How do you grip a protein surface where exposed aromatic rings sit among charged and polar side chains? The rings call for nonpolar cover, while their neighbours need hydrogen-bond partners or access to water. That is the problem posed by a patch of loops and helices on a DUF6429 domain-containing protein from Pseudomonadota, and our binder is an antibody Fv. Every structure and outcome here is computed, and none is an experimental measurement.

Target: MKPGDTAQNRPKQENEGKMALDTDKIDDAALAILSLTLHYGDQIWKGVDWAITDRLHDKSLIENPRCKAKSLTLTPEGIERARAILEREFRMAE

Starting design: VH: EVQLVQSGAEVKKPGESLKISCKGSGYSFTSYPIGWVRQMPGKGLEWMGIIAPIISDARYSPSFQGQVTISADKSITTAYLQWSSLKASDTAMYYCARPDSLGSGEVPYWGQGTLVTVSS VL: DIVMTQTPLSSPVTLGQPASISCRSSQSLLKSTGQTFLSWLQQRPGQPPRLLIYKVSNRASGVPDRFSGSGAGTDFTLKISRVEAEDVGVYYCMQKSGDHPTFGGGTKVEIK

Predicted structure:
Amino acid sequence: MKPGDTAQNRPKQENEGKMALDTDKIDDAALAILSLTLHYGDQIWKGVDWAITDRLHDKSLIENPRCKAKSLTLTPEGIERARAILEREFRMAE
Amino acid sequence: EVQLVQSGAEVKKPGESLKISCKGSGYSFTSYPIGWVRQMPGKGLEWMGIIAPIISDARYSPSFQGQVTISADKSITTAYLQWSSLKASDTAMYYCARPDSLGSGEVPYWGQGTLVTVSS
Amino acid sequence: DIVMTQTPLSSPVTLGQPASISCRSSQSLLKSTGQTFLSWLQQRPGQPPRLLIYKVSNRASGVPDRFSGSGAGTDFTLKISRVEAEDVGVYYCMQKSGDHPTFGGGTKVEIK
């Protein structure tokens, strides 16, 4: 049985504001910023709202954020995605 | 090229304060944490702690928690290791080290070391 | 703390002969992500440490292929296939899989 009988796409206008925000881009930005704290191989500091880290976990980019450790663990996929975002969006021009 | 340049050797007496420095160059300072390692005379290496300059937050190995302060000044791309009251047992060589970027698990960049001597 | 135990403490070796250094951890270094953050460092006399091997078996840039790393779980080995005079120094294993890094006690490699 497939998980989530409500696996339908969310409406584009999920927020009530004038500008609908792209949560995938928000999560990418959060992942990229947090990865600047990368240490001990795959550890990053916690520092963003649970909604963002829950989505990153649902995307298999981090391990379970709701443990009592002070750091989050990036998965190998999370490391690669963070690197790609930093290269694409945040590298200084030469 | 990435370089970590540490402040010069120190000769101190017990009870004095000290702040030694590690200046990073050749890279974006706020993009990487910096760690500190102690090596007592004739002994091995001990990881002391690490700071993420972008959020100005430091974490310590348990035996160093409360014994030293790790800090950074982003405006001059410099990390610091500081004692409020030195002990003779603080006599050691101190290294700063920067991990590599994203996912390697490497610590490829090391400072040249700062010798701290604490004696009466 | 994860305790890292190195053997031997000292390894006198004839030039051109192999050397083998063992490192054992008090608990597995295999993470749930499938990665193992075990490194080997070389410290030549009077110099800062130098990275040789990361993630068990990957040579760092500029490290000769006579250095190789292997192992899994709690048991790890650094091998030097043909010791040269420049290989004299102390070798440390270092783990980064736990809550904070810890080092082995070191193995001195010297020419006899």
């Amino acid at each position: 049985m497939k998980p989530g009988d409500t696996a339908q796409n969310r409406p584009k206008q999920e927020n009530e504001g004038k500008m609908a925000l792209d949560t995938d881009k928000i999560d990418d930005a959060a992942l990229a910023i947090l990865s600047l704290t990368l240490h001990y191989g795959d550890q990053i500091w916690k520092g963003v709202d649970w909604a963002i880290t829950d989505r990153l976990h649902d995307k298999s980019l981090i391990e379970n954020p709701r443990c009592k450790a002070k750091s989050l663990t990036l998965t190998p996929e999370g490391i690669e995605r963070a690197r790609a975002i930093l290269e694409r969006e945040f590298r200084m021009a030469e | 090229e990435v370089q970590l340049v540490q402040s010069g050797a120190e000769v101190k007496k017990p009870g004095e304060s000290l702040k030694i420095s590690c200046k990073g160059s050749g890279y974006s300072f706020t993009s990487y944490p910096i760690g500190w390692v102690r090596q007592m005379p004739g002994k091995g290496l001990e990881w002391m702690g690490i700071i993420a300059p972008i959020i100005s937050d430091a974490r310590y190995s348990p035996s160093f928690q409360g014994q030293v302060t790790i800090s950074a000044d982003k405006s001059i791309t410099t990390a610091y290791l500081q004692w409020s009251s030195l002990k003779a047992s603080d006599t050691a060589m101190y290294y700063c080290a920067r991990p590599d970027s994203l996912g390697s698990g490497e610590v490829p960049y090391w400072g040249q070391g700062t010798l701290v001597t604490v004696s009466s | 703390d994860i305790v890292m135990t190195q053997t031997p403490l000292s390894s006198p070796v004839t030039l051109g002969q192999p050397a083998s250094i063992s490192c054992r951890s008090s608990q597995s270094l295999l993470k749930s992500t499938g990665q193992t953050f075990l490194s080997w460092l070389q410290q030549r006399p009077g110099q800062p440490p130098r990275l040789l091997i990361y993630k068990v078996s990957n040579r760092a840039s500029g490290v000769p292929d006579r250095f190789s790393g292997s192992g899994a779980g709690t048991d790890f080995t650094l091998k030097i296939s043909r010791v040269e005079a420049e290989d004299v120094g102390v070798y440390y294993c270092m783990q980064k899989s736990g809550d904070h890094p810890t080092f082995g006690g070191g193995t001195k490699v010297e020419i006899k």

Numbering runs sequentially along each chain, with no antibody numbering scheme. Each round alters the current lead, initially the starting design.

Q: Heavy-chain P33 rests on target T37 and L38, heavy-chain D57 hydrogen-bonds to target W45, and light-chain T33 touches target E63 and P76. Is binding impaired by heavy-chain P33I+D57R with light-chain T33K?

A: Yes, predicted binding is impaired. No reliable pose emerges, so the responsible change is unclear.

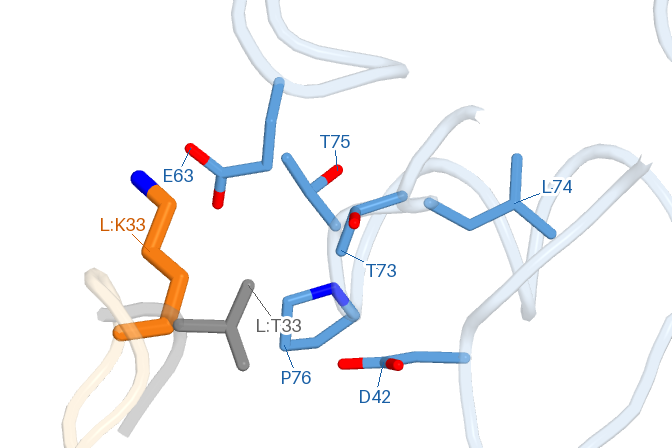
Light-chain T33K near target E63 and P76, with the old side chain gray, the new one orange and target residues blue. Dashes in these pictures mark polar contacts in a single prediction; some don't hold up in repeat predictions, and the text doesn't count them.

Q: Light-chain T33 sits against target E63 and P76, while light-chain D99 and H100 graze target Y40. Does light-chain T33Y+D99L+H100Y gain or lose affinity?

A: It loses predicted affinity. The added bulk may fit poorly, though the structure is too uncertain to tell.

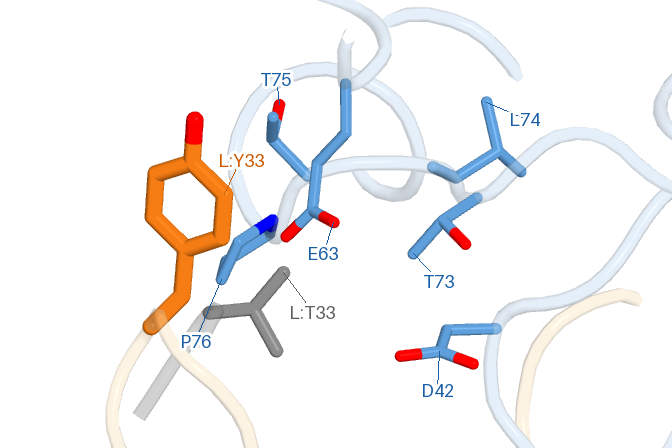
Light-chain T33Y near target D42, E63 and P76.

Q: Light-chain D99 only brushes target Y40. If light-chain D99F were the only difference from the current lead, would binding remain the same?

A: No, it is predicted to fall sharply, leaving no dependable pose. So faint a contact cannot explain this; perhaps the aspartate supports its own loop's shape.

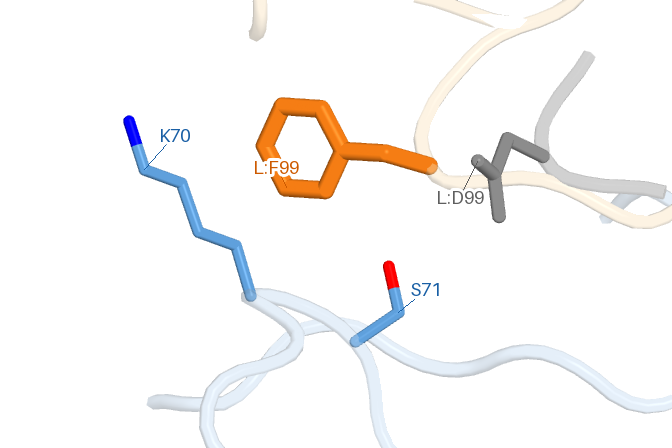
Light-chain D99F with target K70 and S71.

Q: Heavy-chain A52 nestles against target T37 and W45, light-chain K31 forms a salt bridge with target D42, and light-chain T33 meets target E63 and P76. Does heavy-chain A52H with light-chain K31Y+T33M impair binding?

A: Yes, severely, in the prediction. The pose is unresolved, but tyrosine cannot supply lysine's charge, and histidine may overfill alanine's space.

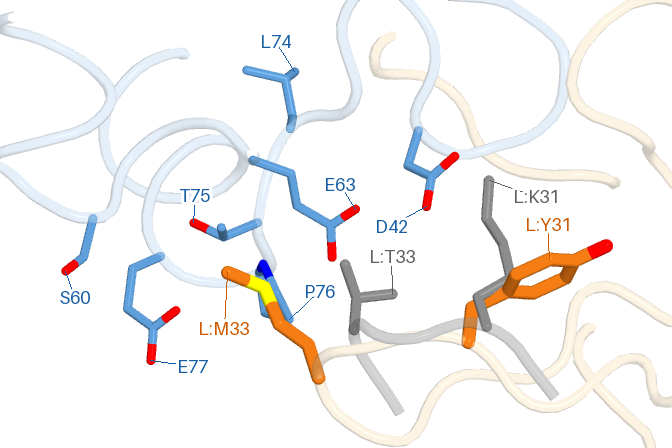
Light-chain K31Y+T33M, laid onto the earlier pose, near target D42, E63 and P76.

Q: Heavy-chain I50 touches target H39 and Y40, heavy-chain I55 touches target T37 and W45, and heavy-chain R59 hydrogen-bonds to target S71 and the K70 backbone. Does heavy-chain I50V+I55L+R59E gain or lose affinity?

A: It loses a great deal of computed affinity and has no trustworthy pose. Replacing a hydrogen-bond donor with an acid is a plausible cause, though either isoleucine change could contribute.

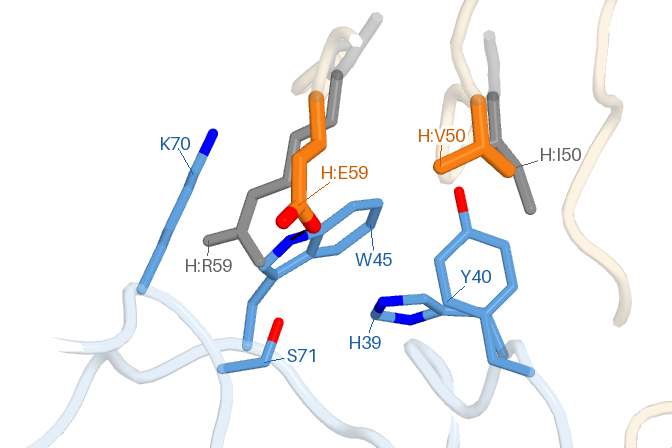
Heavy-chain I50V+R59E with target H39, Y40, W45, K70 and S71.

Q: Heavy-chain D57 hydrogen-bonds to target W45, and light-chain S32 to target E63. With heavy-chain D57E and light-chain S32G, would binding stay the same?

A: No, it is expected to decrease. The geometry is uncertain, but glycine lacks serine's hydroxyl, and the longer glutamate may misplace its carboxylate.

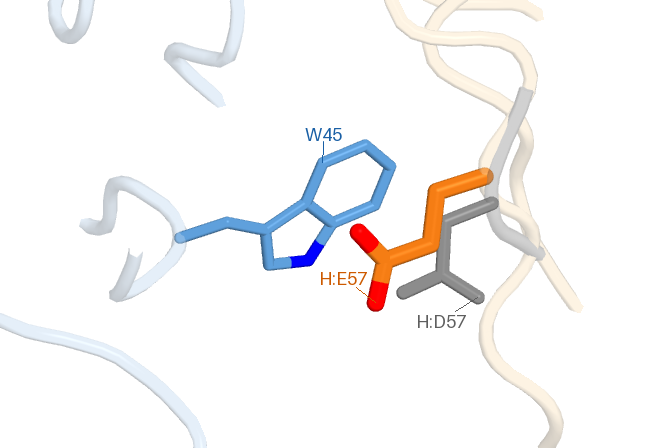
Heavy-chain D57E beside target W45.

Q: Heavy-chain L102 lies against target L38 and R83, and its backbone hydrogen-bonds to that arginine. Is binding impaired by heavy-chain L102R?

A: Not at all; predicted binding is enhanced, and this becomes the current lead. The new arginine merely skims target L38 and I79, so the contacts do not explain the gain.

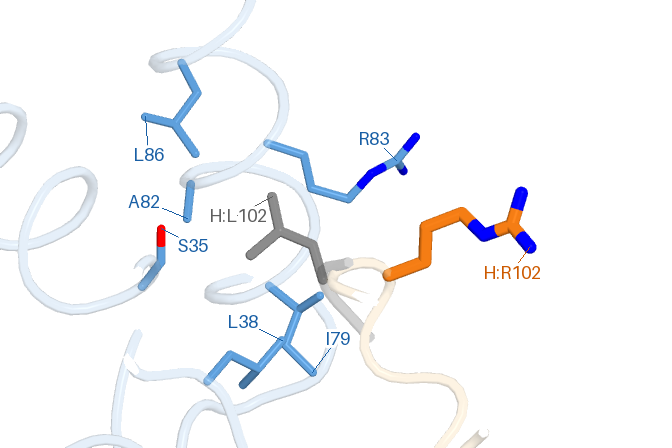
Heavy-chain L102R near target L38, I79 and R83.

Q: Light-chain P101 presses against target Y40. Does light-chain P101E gain or lose affinity?

A: Modelled affinity drops steeply, and the complex cannot be placed reliably. Proline probably gives the tyrosine ring a rigid, nonpolar seat that a flexible acid cannot.

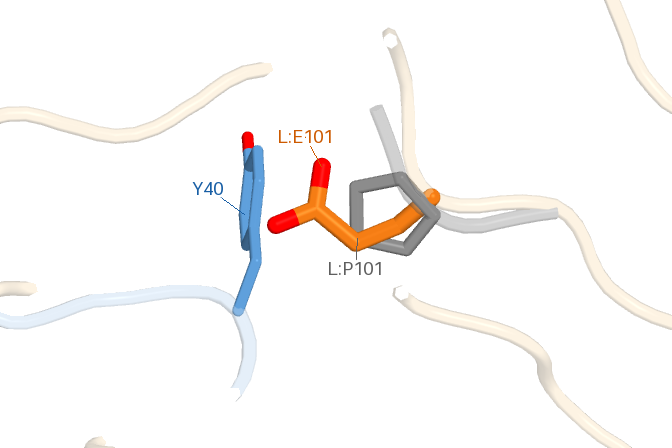
Light-chain P101E, laid onto the earlier pose, beside target Y40.

Q: Heavy-chain P33 contacts target T37 and L38, and light-chain K96 lies along target Y40. With heavy-chain P33V and light-chain K96M, would binding remain the same?

A: No, it is predicted to increase, and both changes join the current lead. The valine touches target T37 and H39, while the methionine keeps the contact with target Y40. Heavy-chain I50 also reaches target W45, and light-chain Q35 hydrogen-bonds to target D42, although heavy-chain R102 now sits near the like-charged target R83. Uncharged cover for the rings may help, but neither change can be credited alone.

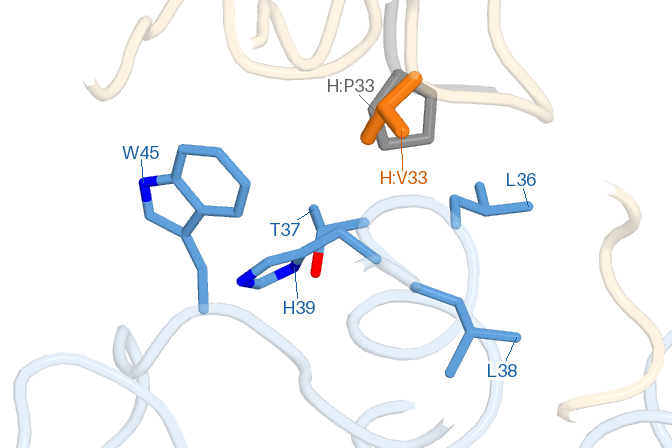
Heavy-chain P33V near target T37, L38 and H39.

Q: Heavy-chain Y32 and A58 make glancing contact with target L36 and W45, respectively. Is binding impaired by heavy-chain Y32W+A58Y?

A: No, predicted binding is roughly preserved, and the current lead stays. Both new rings still only graze those partners, so their size apparently buys little.

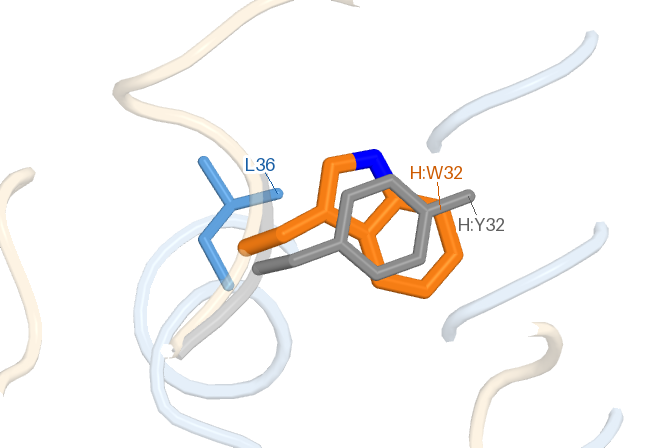
Heavy-chain Y32W beside target L36.

Q: Heavy-chain D57 hydrogen-bonds to target W45, while heavy-chain Y32 brushes target L36 and heavy-chain G103 skims target L38, G41, I79 and R83. Does heavy-chain Y32Q+D57W+G103T gain or lose affinity?

A: It gains predicted affinity and becomes the current lead. The tryptophan covers target H39 and W45. Heavy-chain R59 leaves target W45, settling against target Y40 and hydrogen-bonding to H39 and Q43. The glutamine and threonine hardly engage the target, so this rearrangement is a tempting explanation, though an unproven one.

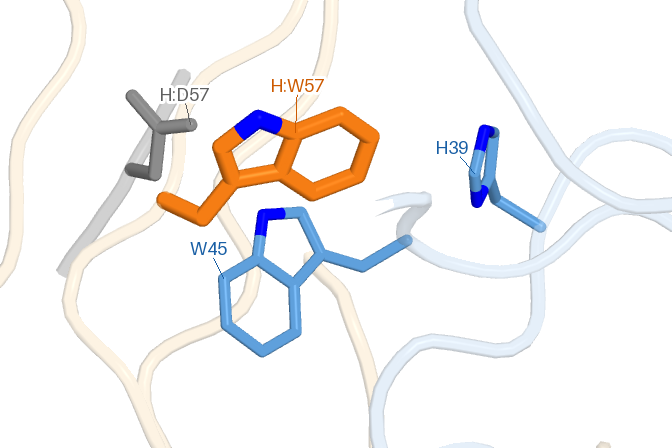
Heavy-chain D57W with target H39 and W45.

Q: Heavy-chain W57 covers target H39 and W45, heavy-chain G105 grazes target G41, and light-chain M96 touches target Y40. With heavy-chain W57D+G105I and light-chain M96S, would binding remain the same?

A: Yes, it is predicted to stay about level, and the changes are not kept. The aspartate regains its bond to target W45, and heavy-chain R59 returns to that ring. The serine still touches target Y40, while the isoleucine finds no stable partner. The tryptophan therefore seems dispensable, at least in this combination.

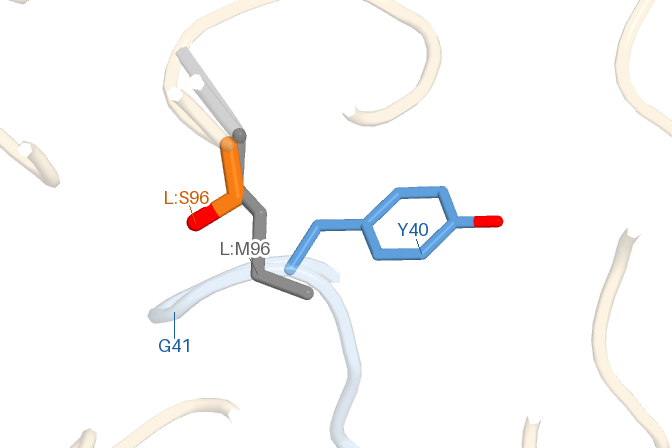
Light-chain M96S near target Y40 and G41.

Q: Heavy-chain S104 rests on target G41, and light-chain H100 lightly touches target Y40. Does heavy-chain S104G with light-chain H100F impair binding?

A: No, modelled binding is essentially preserved, and the current lead stands. The glycine just reaches target R83 and the phenylalanine just reaches target Y40, suggesting both positions are peripheral.

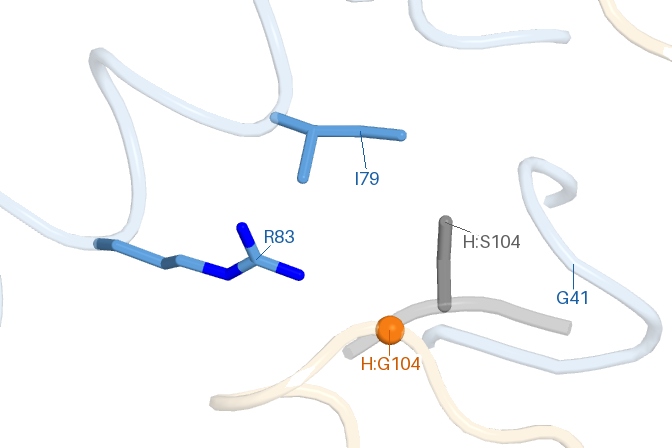
Heavy-chain S104G with target G41, I79 and R83.

Q: Heavy-chain Q32 skims target L36, heavy-chain W57 lies on target H39 and W45, and light-chain P101 supports target Y40. Does heavy-chain Q32D+W57N with light-chain P101M gain or lose affinity?

A: It loses heavily in predicted affinity. The aspartate has no lasting contact, the asparagine retains only target W45, and heavy-chain R59 loses its bond to target H39 and its packing on Y40. The methionine still touches target Y40, so if that change contributes, proline's shape may be what is missed.

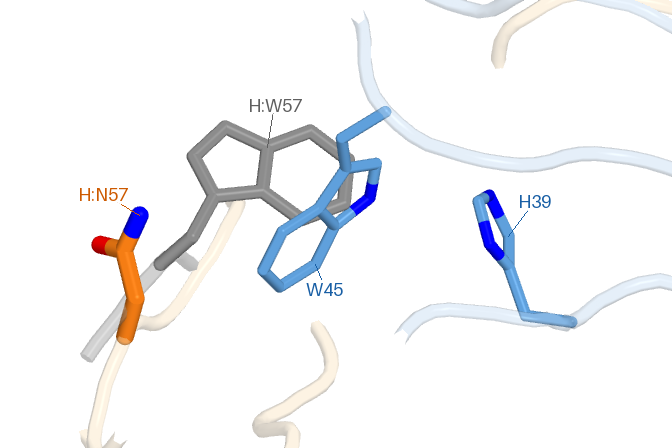
Heavy-chain W57N beside target H39 and W45.

Q: Heavy-chain I55 contacts target T37 and W45, heavy-chain S104 meets target G41, and light-chain T33 touches target E63 and P76. With heavy-chain I55V+S104G and light-chain T33N, would binding stay the same?

A: Yes, computed binding hardly moves, so the current lead remains. The valine keeps only target W45, and the glycine makes faint contacts. The asparagine hydrogen-bonds to target D42 and E63, while light-chain S32 loses its bond to the latter. Gains and losses may cancel.

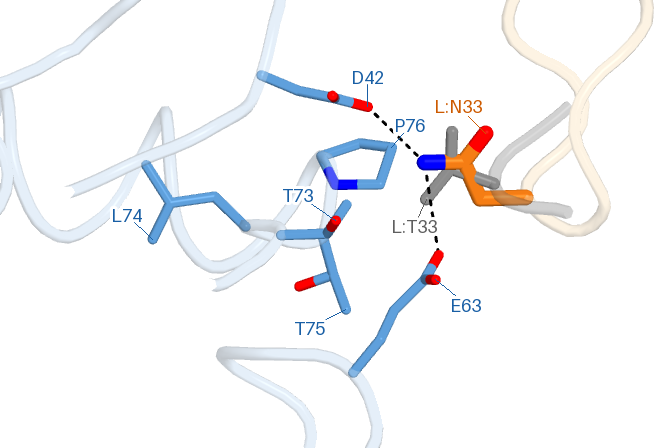
Light-chain T33N near target D42, E63 and P76.

Q: Heavy-chain A52 abuts target T37, heavy-chain R59 hydrogen-bonds to target H39, Q43 and S71, and light-chain D99 grazes target Y40 and Q43. Is binding impaired by heavy-chain A52K+R59K with light-chain D99H?

A: Yes, predicted binding is greatly impaired, with no credible pose. Lysine probably cannot reproduce arginine's spread of hydrogen bonds, but crowding at the alanine's position or losing the aspartate could matter as much.

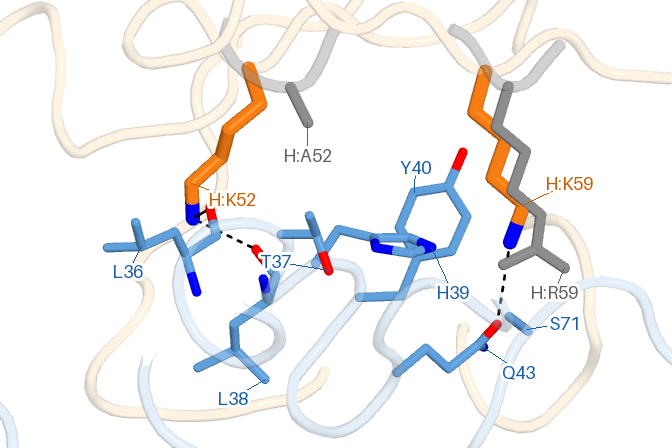
Heavy-chain A52K+R59K near target T37, H39, Y40, Q43 and S71.

The best design overall comes from round 11 and is predicted to bind far better than the start. It carries heavy-chain Y32Q+P33V+D57W+L102R+G103T and light-chain K96M.

Final design: VH: EVQLVQSGAEVKKPGESLKISCKGSGYSFTSQVIGWVRQMPGKGLEWMGIIAPIISWARYSPSFQGQVTISADKSITTAYLQWSSLKASDTAMYYCARPDSRTSGEVPYWGQGTLVTVSS VL: DIVMTQTPLSSPVTLGQPASISCRSSQSLLKSTGQTFLSWLQQRPGQPPRLLIYKVSNRASGVPDRFSGSGAGTDFTLKISRVEAEDVGVYYCMQMSGDHPTFGGGTKVEIK

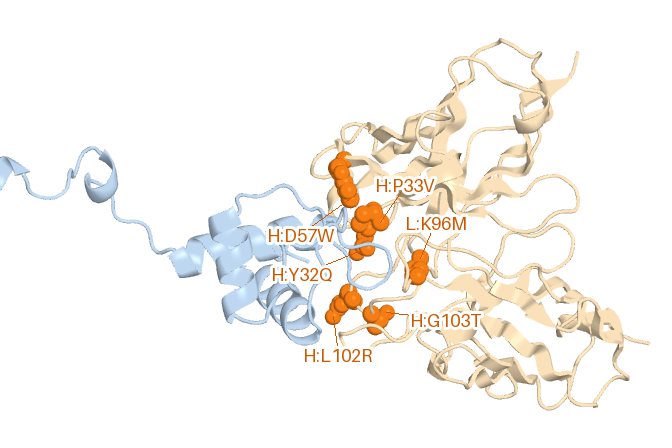
The whole final complex, with the target pale blue, the binder pale orange and side chains that differ from the start as orange spheres.

The predictions favor snug, largely nonpolar cover for the target's rings. Target Y40 is enclosed by heavy-chain W47 and I50 and light-chain M96 and P101, and both variants replacing that proline fare much worse. Target L36, T37, H39 and W45 meet a hydrophobic surface of heavy-chain V33, A52, I54, I55 and W57, though aspartate can also serve at the last position.

Around that core, the favored design supplies polar partners: heavy-chain R59 for target H39, Q43 and S71, light-chain K31 for target D42, and a small hydrogen-bond donor at light-chain 32 or 33 for target E63. Arginine is preferred over leucine at heavy-chain 102, for reasons the contacts leave open.

The clearest changes to avoid are light-chain P101E and D99F, each costly on its own in the predictions. Evidence from combined changes also argues, less firmly, against bulk at heavy-chain 52 or light-chain 33, and against replacing heavy-chain R59 or light-chain K31.